# Mutating a nanobody against the Bacteroidota HicA toxin

Target, the HicA toxin of a Bacteroidota toxin-antitoxin system: MIKNTSIFLSKVEDIFSEAGYTLRYEKGNFKAGYCLLKDTKVVIVNKYFNTENRIHCLIDLIKALEIDPKRLSEKSQKLLNEIFN

Starting nanobody, numbered sequentially along the chain: EVQLVESGGGLVEAGGSLRLSCVASGLTPEGYATAWFRQVPGQEREFVSHISGTGRLTYYADSVKGRFTISRDNAKNAMYLQMNELKPDDTAVYYCAAYVLSLGGGGVYFVRTFWGQGTQVTVSS

Predicted starting complex, target first:
């Protein structure tokens, strides 16, 4: 299910872009997996995370957020369903 | 203090039905997504179903599609799993989980996952 490759990370990032989020990688004094969400639809991921940790952080956010699949491309809808299984 | 309390498990014959409940305290209704997982001793937890905070989005594992229905009642801060057409393979401890966006230092939110203590479902043939 979860693949720890840069190609897979790019596809997960596409879900956020298509859902209207701005995704940024920032240096910061975060605990592992910090992401900023509130009113502005901005997701911030710790820039020092490797590909695996970036993927896991974004997947955790997908499970916690209310991402409308109707706004996603067919490819991203399929990936969204795979993330929950 | 966040707490999730499952209930509704028990012994049921194959083909029967059960309704599991998960009542949350210490969380704002609609402010968290929830899921049901199940686990047989010696095996990893298996995803069963997921429902978003508003209740608008639901997901099911292939093994339970068409038989199980997840729902929530945000007025009661409660989540439910209606299990129909139960099979012996559904025998497990069922856990509810909540995915919560928590404000950390510096105004950054992160996801915390909270788990209940589980409720046993046993399906006899």

All structures and binding outcomes here came from prediction, and none was measured.

## Y59L and Y109D

The Y59L/Y109D mutant was predicted to bind far worse than the starting design. In the nanobody's CDR2, Leu59 still rested on target Phe84. In CDR3, Tyr109 had grazed target Tyr34, and Asp109 made only marginal contacts in that area. Losing either ring or adding a charge could have been responsible.

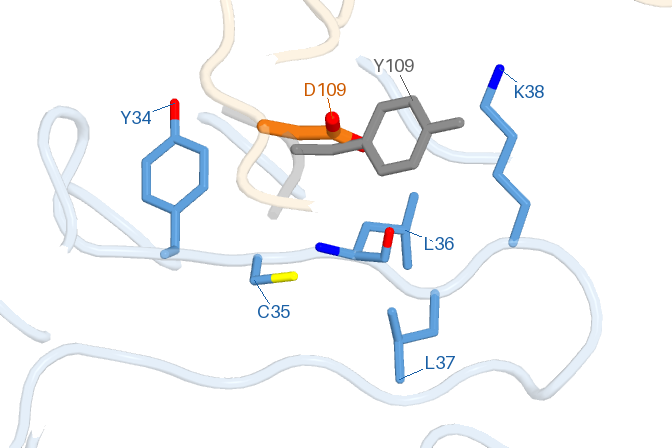
Y109D near target Tyr34, Cys35 and Leu36, with the old side chain gray, the new one orange and target residues blue. These views use one predicted model apiece and draw its polar contacts as dashes; the discussion ignores those that don't recur across predictions.

## T54S

T54S was predicted to be harmless, but offered no gain and was not kept. Serine preserved this CDR2 position's backbone and side-chain hydrogen bonds to target Glu66. Only the packing was lost, suggesting that threonine's methyl group was dispensable here.

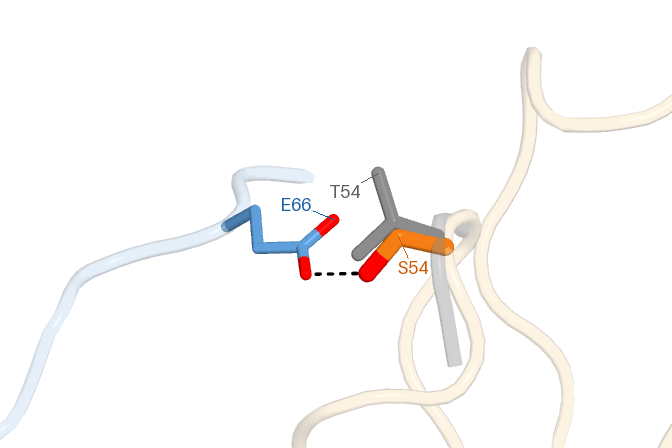
T54S beside target Glu66.

## F110Y

Predicted affinity was about the same with F110Y, which was not adopted. Nanobody Phe110 had brushed target Gly33, whereas Tyr110 lay against target Tyr34. The closer contact brought no evident benefit.

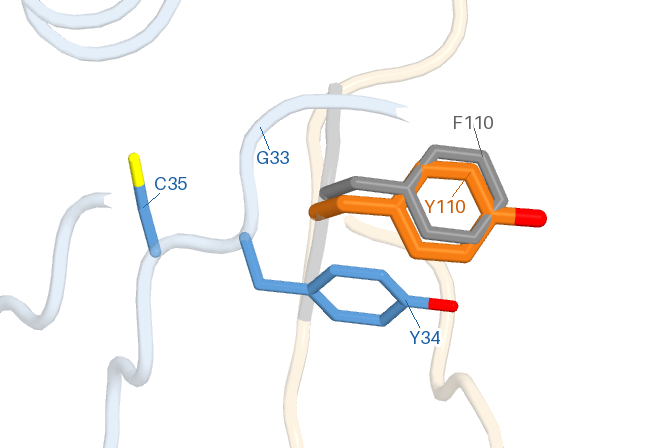
F110Y with target Gly33, Tyr34 and Cys35.

## V111R

V111R was computed to be strongly unfavorable. Val111 in CDR3 had nestled against Asp60, Leu61 and Ala64 on a target helix, and the mutant could not be placed reliably. A long, charged side chain probably did not fit this compact site, despite the nearby aspartate.

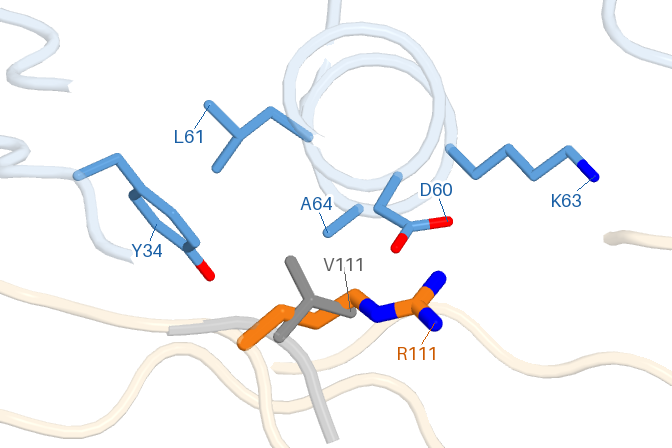
V111R with target Asp60, Leu61, Lys63 and Ala64.

## Y59I

Y59I was expected to reduce affinity. Isoleucine retained the contact with target Phe84, but nanobody His50 and Leu57 lost their packing against target Lys63 and Pro69, respectively. The shorter, branched side chain may have altered how CDR2 sat.

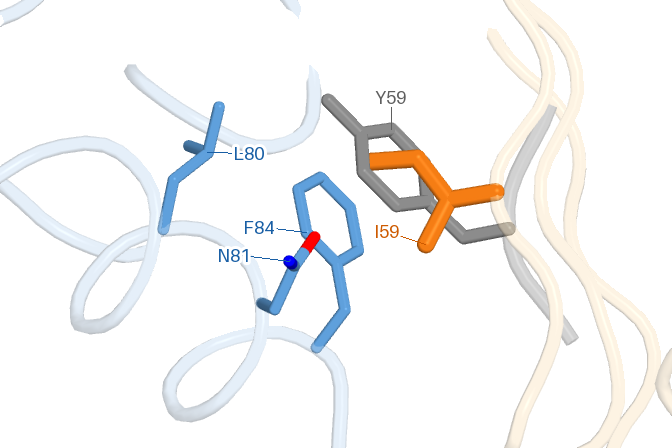
Y59I near target Leu80, Asn81 and Phe84.

## Y99F and F110L

Together, Y99F and F110L gave much lower predicted affinity. Nanobody Phe99 kept tyrosine's contacts with target Lys63 and Ala64, while Leu110, like the phenylalanine before it, only skimmed the target. Nanobody Thr54 lost its backbone hydrogen bond to target Glu66, and His50 its packing on target Lys63. Neither mutation could be blamed individually.

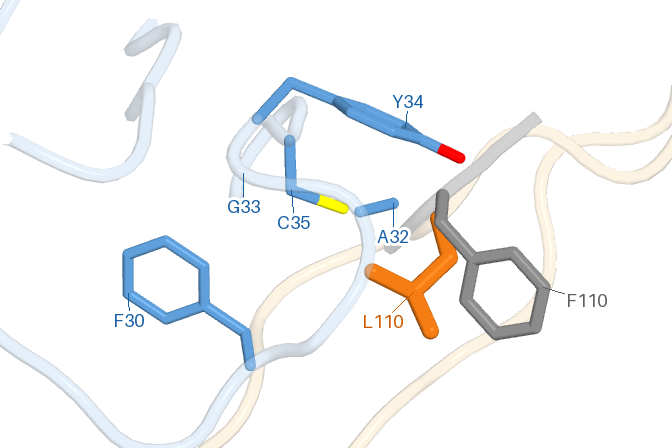
F110L among target Phe30, Ala32, Tyr34 and Cys35.

## R56H, Y59F, V108I and Y109W

The mutant combining R56H, Y59F, V108I and Y109W was predicted to bind worse. Nanobody Phe59 added contacts with target Pro69 and Leu80, and Trp109 gained packing and a backbone hydrogen bond with target Leu36. However, nanobody Ile108 loosened from target Cys35, Thr54 lost its backbone bond to target Glu66, and His56 remained peripheral. The new contacts apparently did not offset the losses.

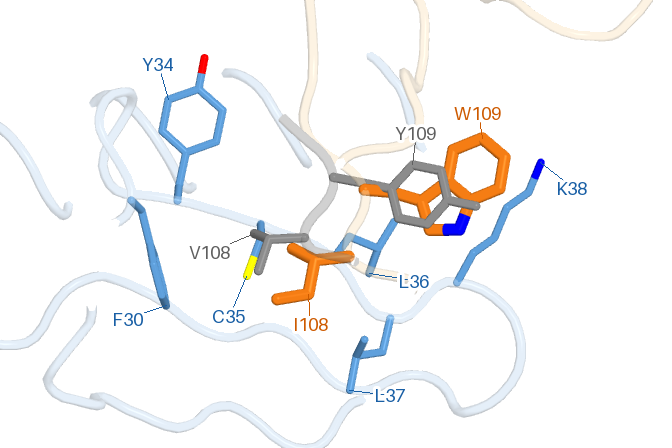
Y109W and V108I near target Tyr34, Cys35 and Leu36.

## Y59L and G105L

Y59L with G105L was computed to be unfavorable. Nanobody Leu59 still met target Phe84, and CDR3 position 105 had no lasting contact before or after. Nanobody His50 and Ser52 lost packing against target Lys63 and Glu66, respectively. As with Y59I, an aliphatic residue may have been a poor substitute for tyrosine, although this pair did not isolate the effect.

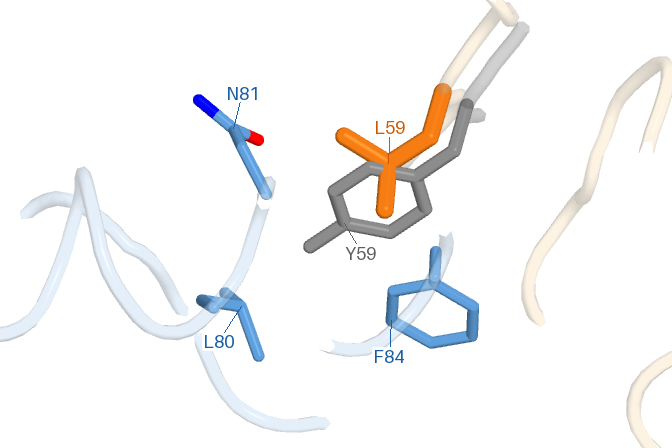
Y59L beside target Leu80, Asn81 and Phe84.

## Y99Q

Y99Q was predicted to be very harmful. Tyr99 in CDR3 had lain across target Lys63 and Ala64, and with glutamine no dependable binding arrangement emerged. A flexible amide probably could not replace the broad ring against this helix.

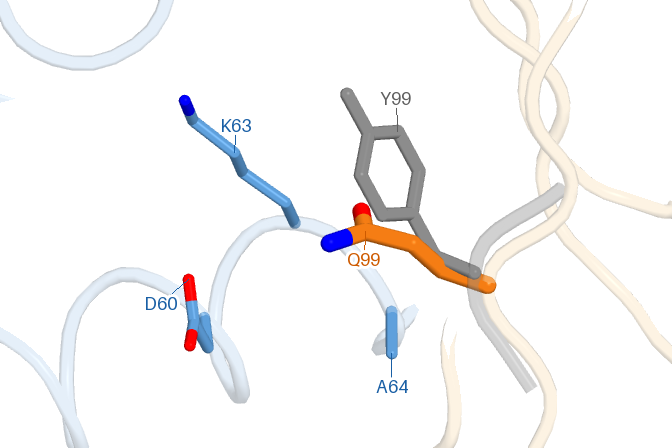
Y99Q with target Asp60, Lys63 and Ala64.

## T54I

Predicted affinity was far lower with T54I. Isoleucine kept the backbone hydrogen bond and packing with target Glu66, but could not make the side-chain bond. Nanobody His50 and Ser52 also lost packing. Since serine had been tolerated, the hydroxyl appeared to be threonine's important feature.

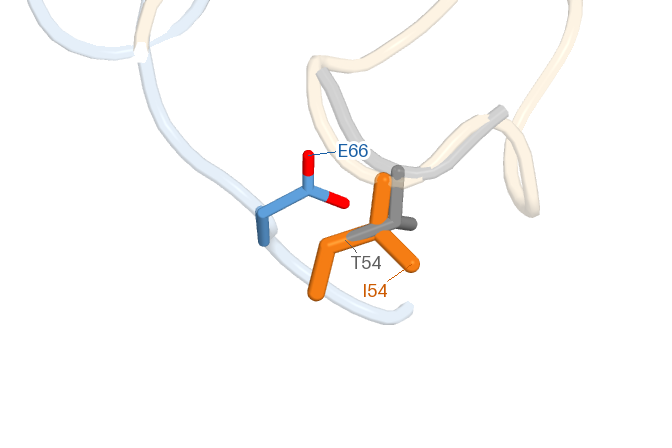
T54I next to target Glu66.

## R56K and Y59R

The R56K/Y59R mutant was predicted to bind about as well as the starting design, which remained the best design so far. Nanobody position 56 lost its faint contact with target Glu66. Arg59 lay along target Leu80 and Phe84 and hydrogen-bonded to Asn81, so its length and polar tip may have compensated for the missing ring.

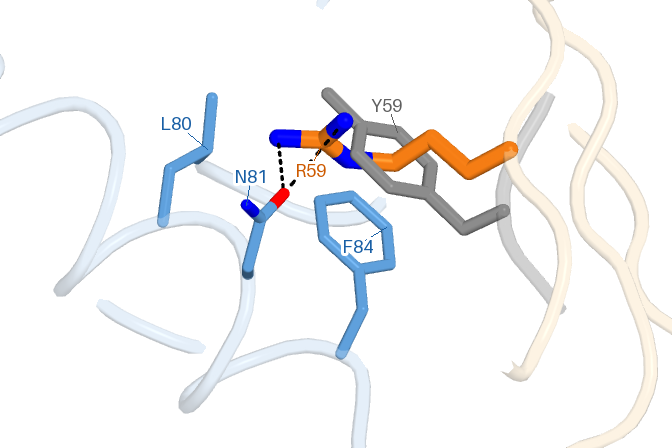
Y59R with target Leu80, Asn81 and Phe84.

## G53Q and V108L

G53Q plus V108L was expected to enhance affinity, and this mutant became the best design so far. Nanobody Gly53 had only grazed target Glu66, whereas Gln53 hydrogen-bonded to the backbone of target Ala64. Leu108 kept valine's contact with target Cys35 and also reached Ile44, extending the hydrophobic packing on the target's strands. Either gain could have outweighed the lost bond between nanobody His50 and the target Lys63 backbone.

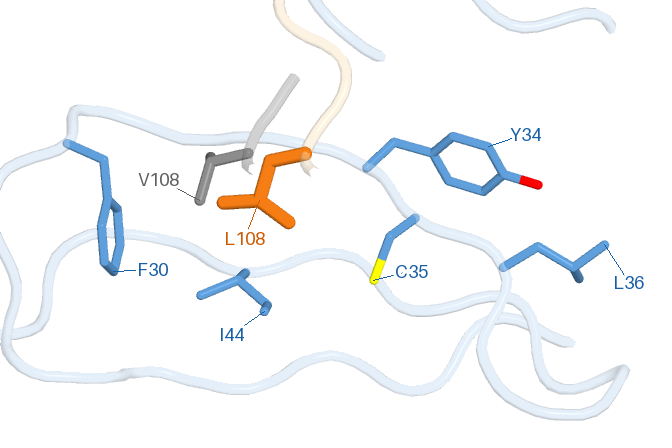
V108L near target Phe30, Cys35 and Ile44.

## T54S and F110V

Adding T54S and F110V was computed to be highly unfavorable. In the best design so far, Thr54 bonded to target Glu66 and Phe110 now rested on target Phe30, Ala32 and Gly33. The mutant had no trustworthy placement. The earlier tolerance of T54S cast suspicion on the lost ring, though that tolerance had been seen in a different background.

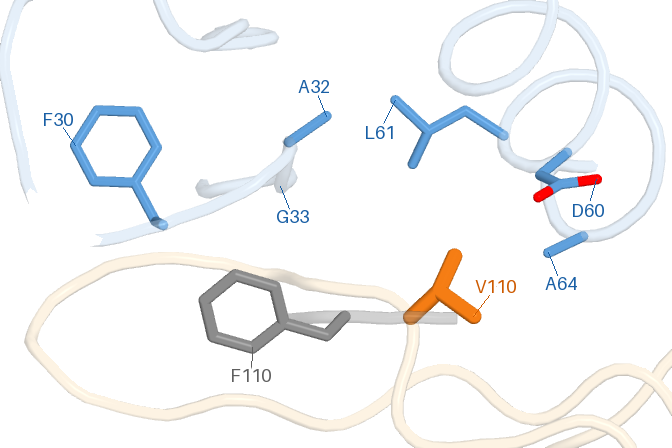
F110V, overlaid on the earlier design's pose, with target Phe30, Ala32 and Gly33.

## L57N

L57N was predicted to be helpful and was carried forward. Leucine had simply packed against target Glu66 and Pro69. Asparagine kept the proline contact while hydrogen-bonding to target Glu66 and the Ile67 backbone, so an amide seemed better matched to this loop's polar groups. Nanobody His50 also regained its bond to target Lys63, and the Gln53 backbone bonded to target Glu66.

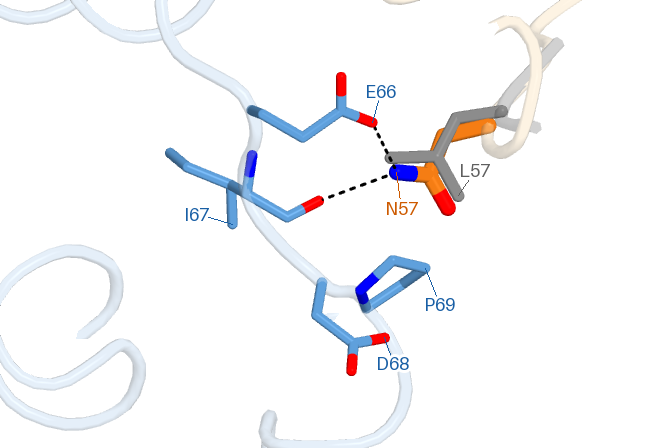
L57N alongside target Glu66, Ile67, Asp68 and Pro69.

## P29G, R56K, F110V and V111P

Predicted affinity was higher with P29G, R56K, F110V and V111P, and all four were kept. Nanobody Gly29 stayed off the target and Lys56 remained marginal. Val110 gave up the ring's packing and only brushed target Ala32, while Pro111 retained target Asp60 and Leu61 but not Ala64.

Elsewhere, target Ala64 lost its bond to nanobody Gln53 but met nanobody Ala33. Nanobody Tyr59 bonded to the target Ile67 backbone, and Leu108 reached target Gly33. Proline may have reshaped CDR3 so that the ring at 110 was no longer needed, but no mutation could be credited alone.

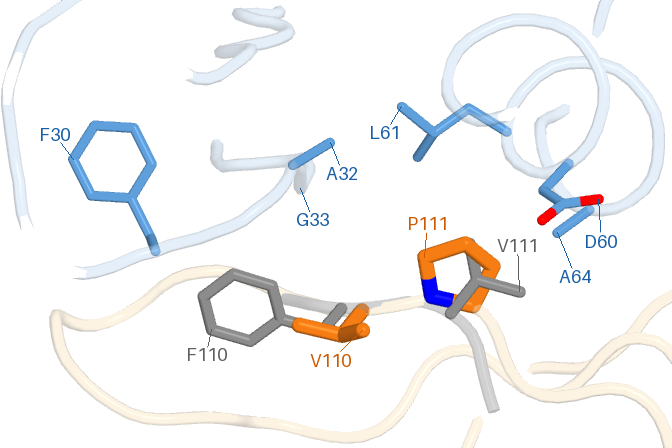
V111P and F110V with target Ala32, Asp60, Leu61 and Ala64.

## S52N, N57D, Y59E and Y109E

The combination of S52N, N57D, Y59E and Y109E was expected to reduce affinity sharply. No reliable complex was modelled. The replaced residues had all made hydrogen bonds, variously to target Glu66, Ile67 and Tyr34. New acidic groups near target Glu66 and Asp68 probably caused repulsion, compounded by the removal of two packing rings.

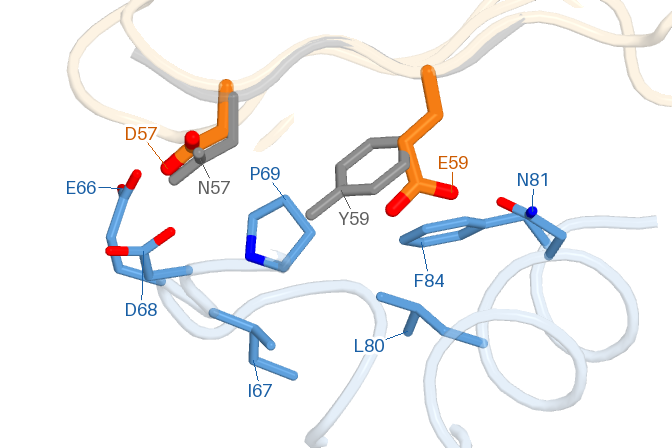
Y59E and N57D, overlaid on the earlier design's pose, near target Glu66, Asp68, Pro69 and Phe84.

## H50T, S52P, Y59G and L108Y

With H50T, S52P, Y59G and L108Y, the nanobody was predicted to bind much worse than the best design so far. Its Thr50 and Pro52 lacked the earlier hydrogen bonds to target Lys63 and Glu66, Gly59 had no lasting contact, and Asn57 lost both its bonds. Nanobody Tyr108 kept target Phe30 and Cys35 but not Gly33 or Ile44. Disruption of the CDR2 network was a plausible main cause.

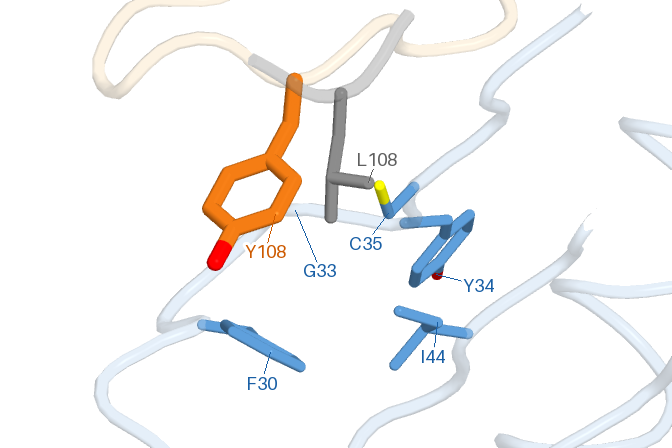
L108Y among target Phe30, Gly33, Cys35 and Ile44.

## E30V and V100A

E30V with V100A was computed to be neutral, and neither was retained. Both nanobody positions had lacked steady contacts, and afterward only Ala100 grazed target Ala64. A new contact between nanobody Leu101 and target Leu65 made no evident difference.

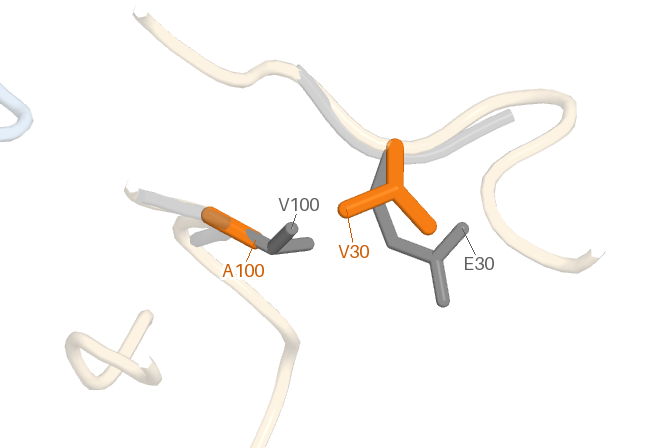
V100A and E30V, with no target residue close enough to be drawn.

## The final design

The best design overall carried P29G, G53Q, R56K, L57N, V108L, F110V and V111P. It was predicted to bind far better than the start, and its interface was modelled with confidence.

Final sequence: EVQLVESGGGLVEAGGSLRLSCVASGLTGEGYATAWFRQVPGQEREFVSHISQTGKNTYYADSVKGRFTISRDNAKNAMYLQMNELKPDDTAVYYCAAYVLSLGGGGLYVPRTFWGQGTQVTVSS

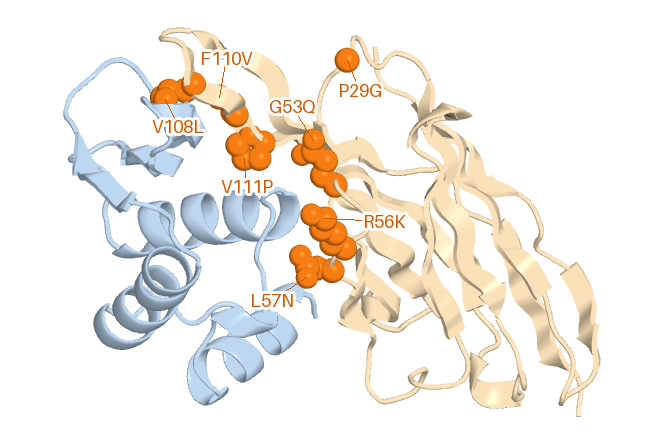
The whole final complex, with the target pale blue, the nanobody pale orange and side chains that differ from the start as orange spheres.

## What the predictions favored against HicA

Around target Glu66 and Ile67, the predictions favored small, neutral hydrogen-bonding side chains in CDR2. Single mutations supported a hydroxyl at nanobody position 54 and asparagine at 57, and Ser52 and the Gln53 backbone joined the same network. Nearby, nanobody Tyr59 spanned target Pro69, Leu80 and Phe84, with nanobody Phe47 and His50 also meeting that phenylalanine. Arginine at 59 was tolerated alongside R56K.

On the target helix from Asp60 to Ala64, the favored binder offered tyrosine at 99 and a compact nonpolar residue, valine or proline, at 111. On the target's strands, it placed Leu108 against Cys35 and Ile44 and paired the Tyr109 backbone with target Tyr34. The value of a ring at binder position 110 appeared to depend on the accompanying mutations.

The predictions argued against isoleucine at binder position 54, aliphatic residues at 59, glutamine at 99 and arginine at 111. Combined mutants also suggested avoiding acidic residues facing the target's Glu66 loop. Extra contacts alone did not ensure higher predicted affinity, and the favored designs added theirs while preserving the hydrogen bonds to target Glu66.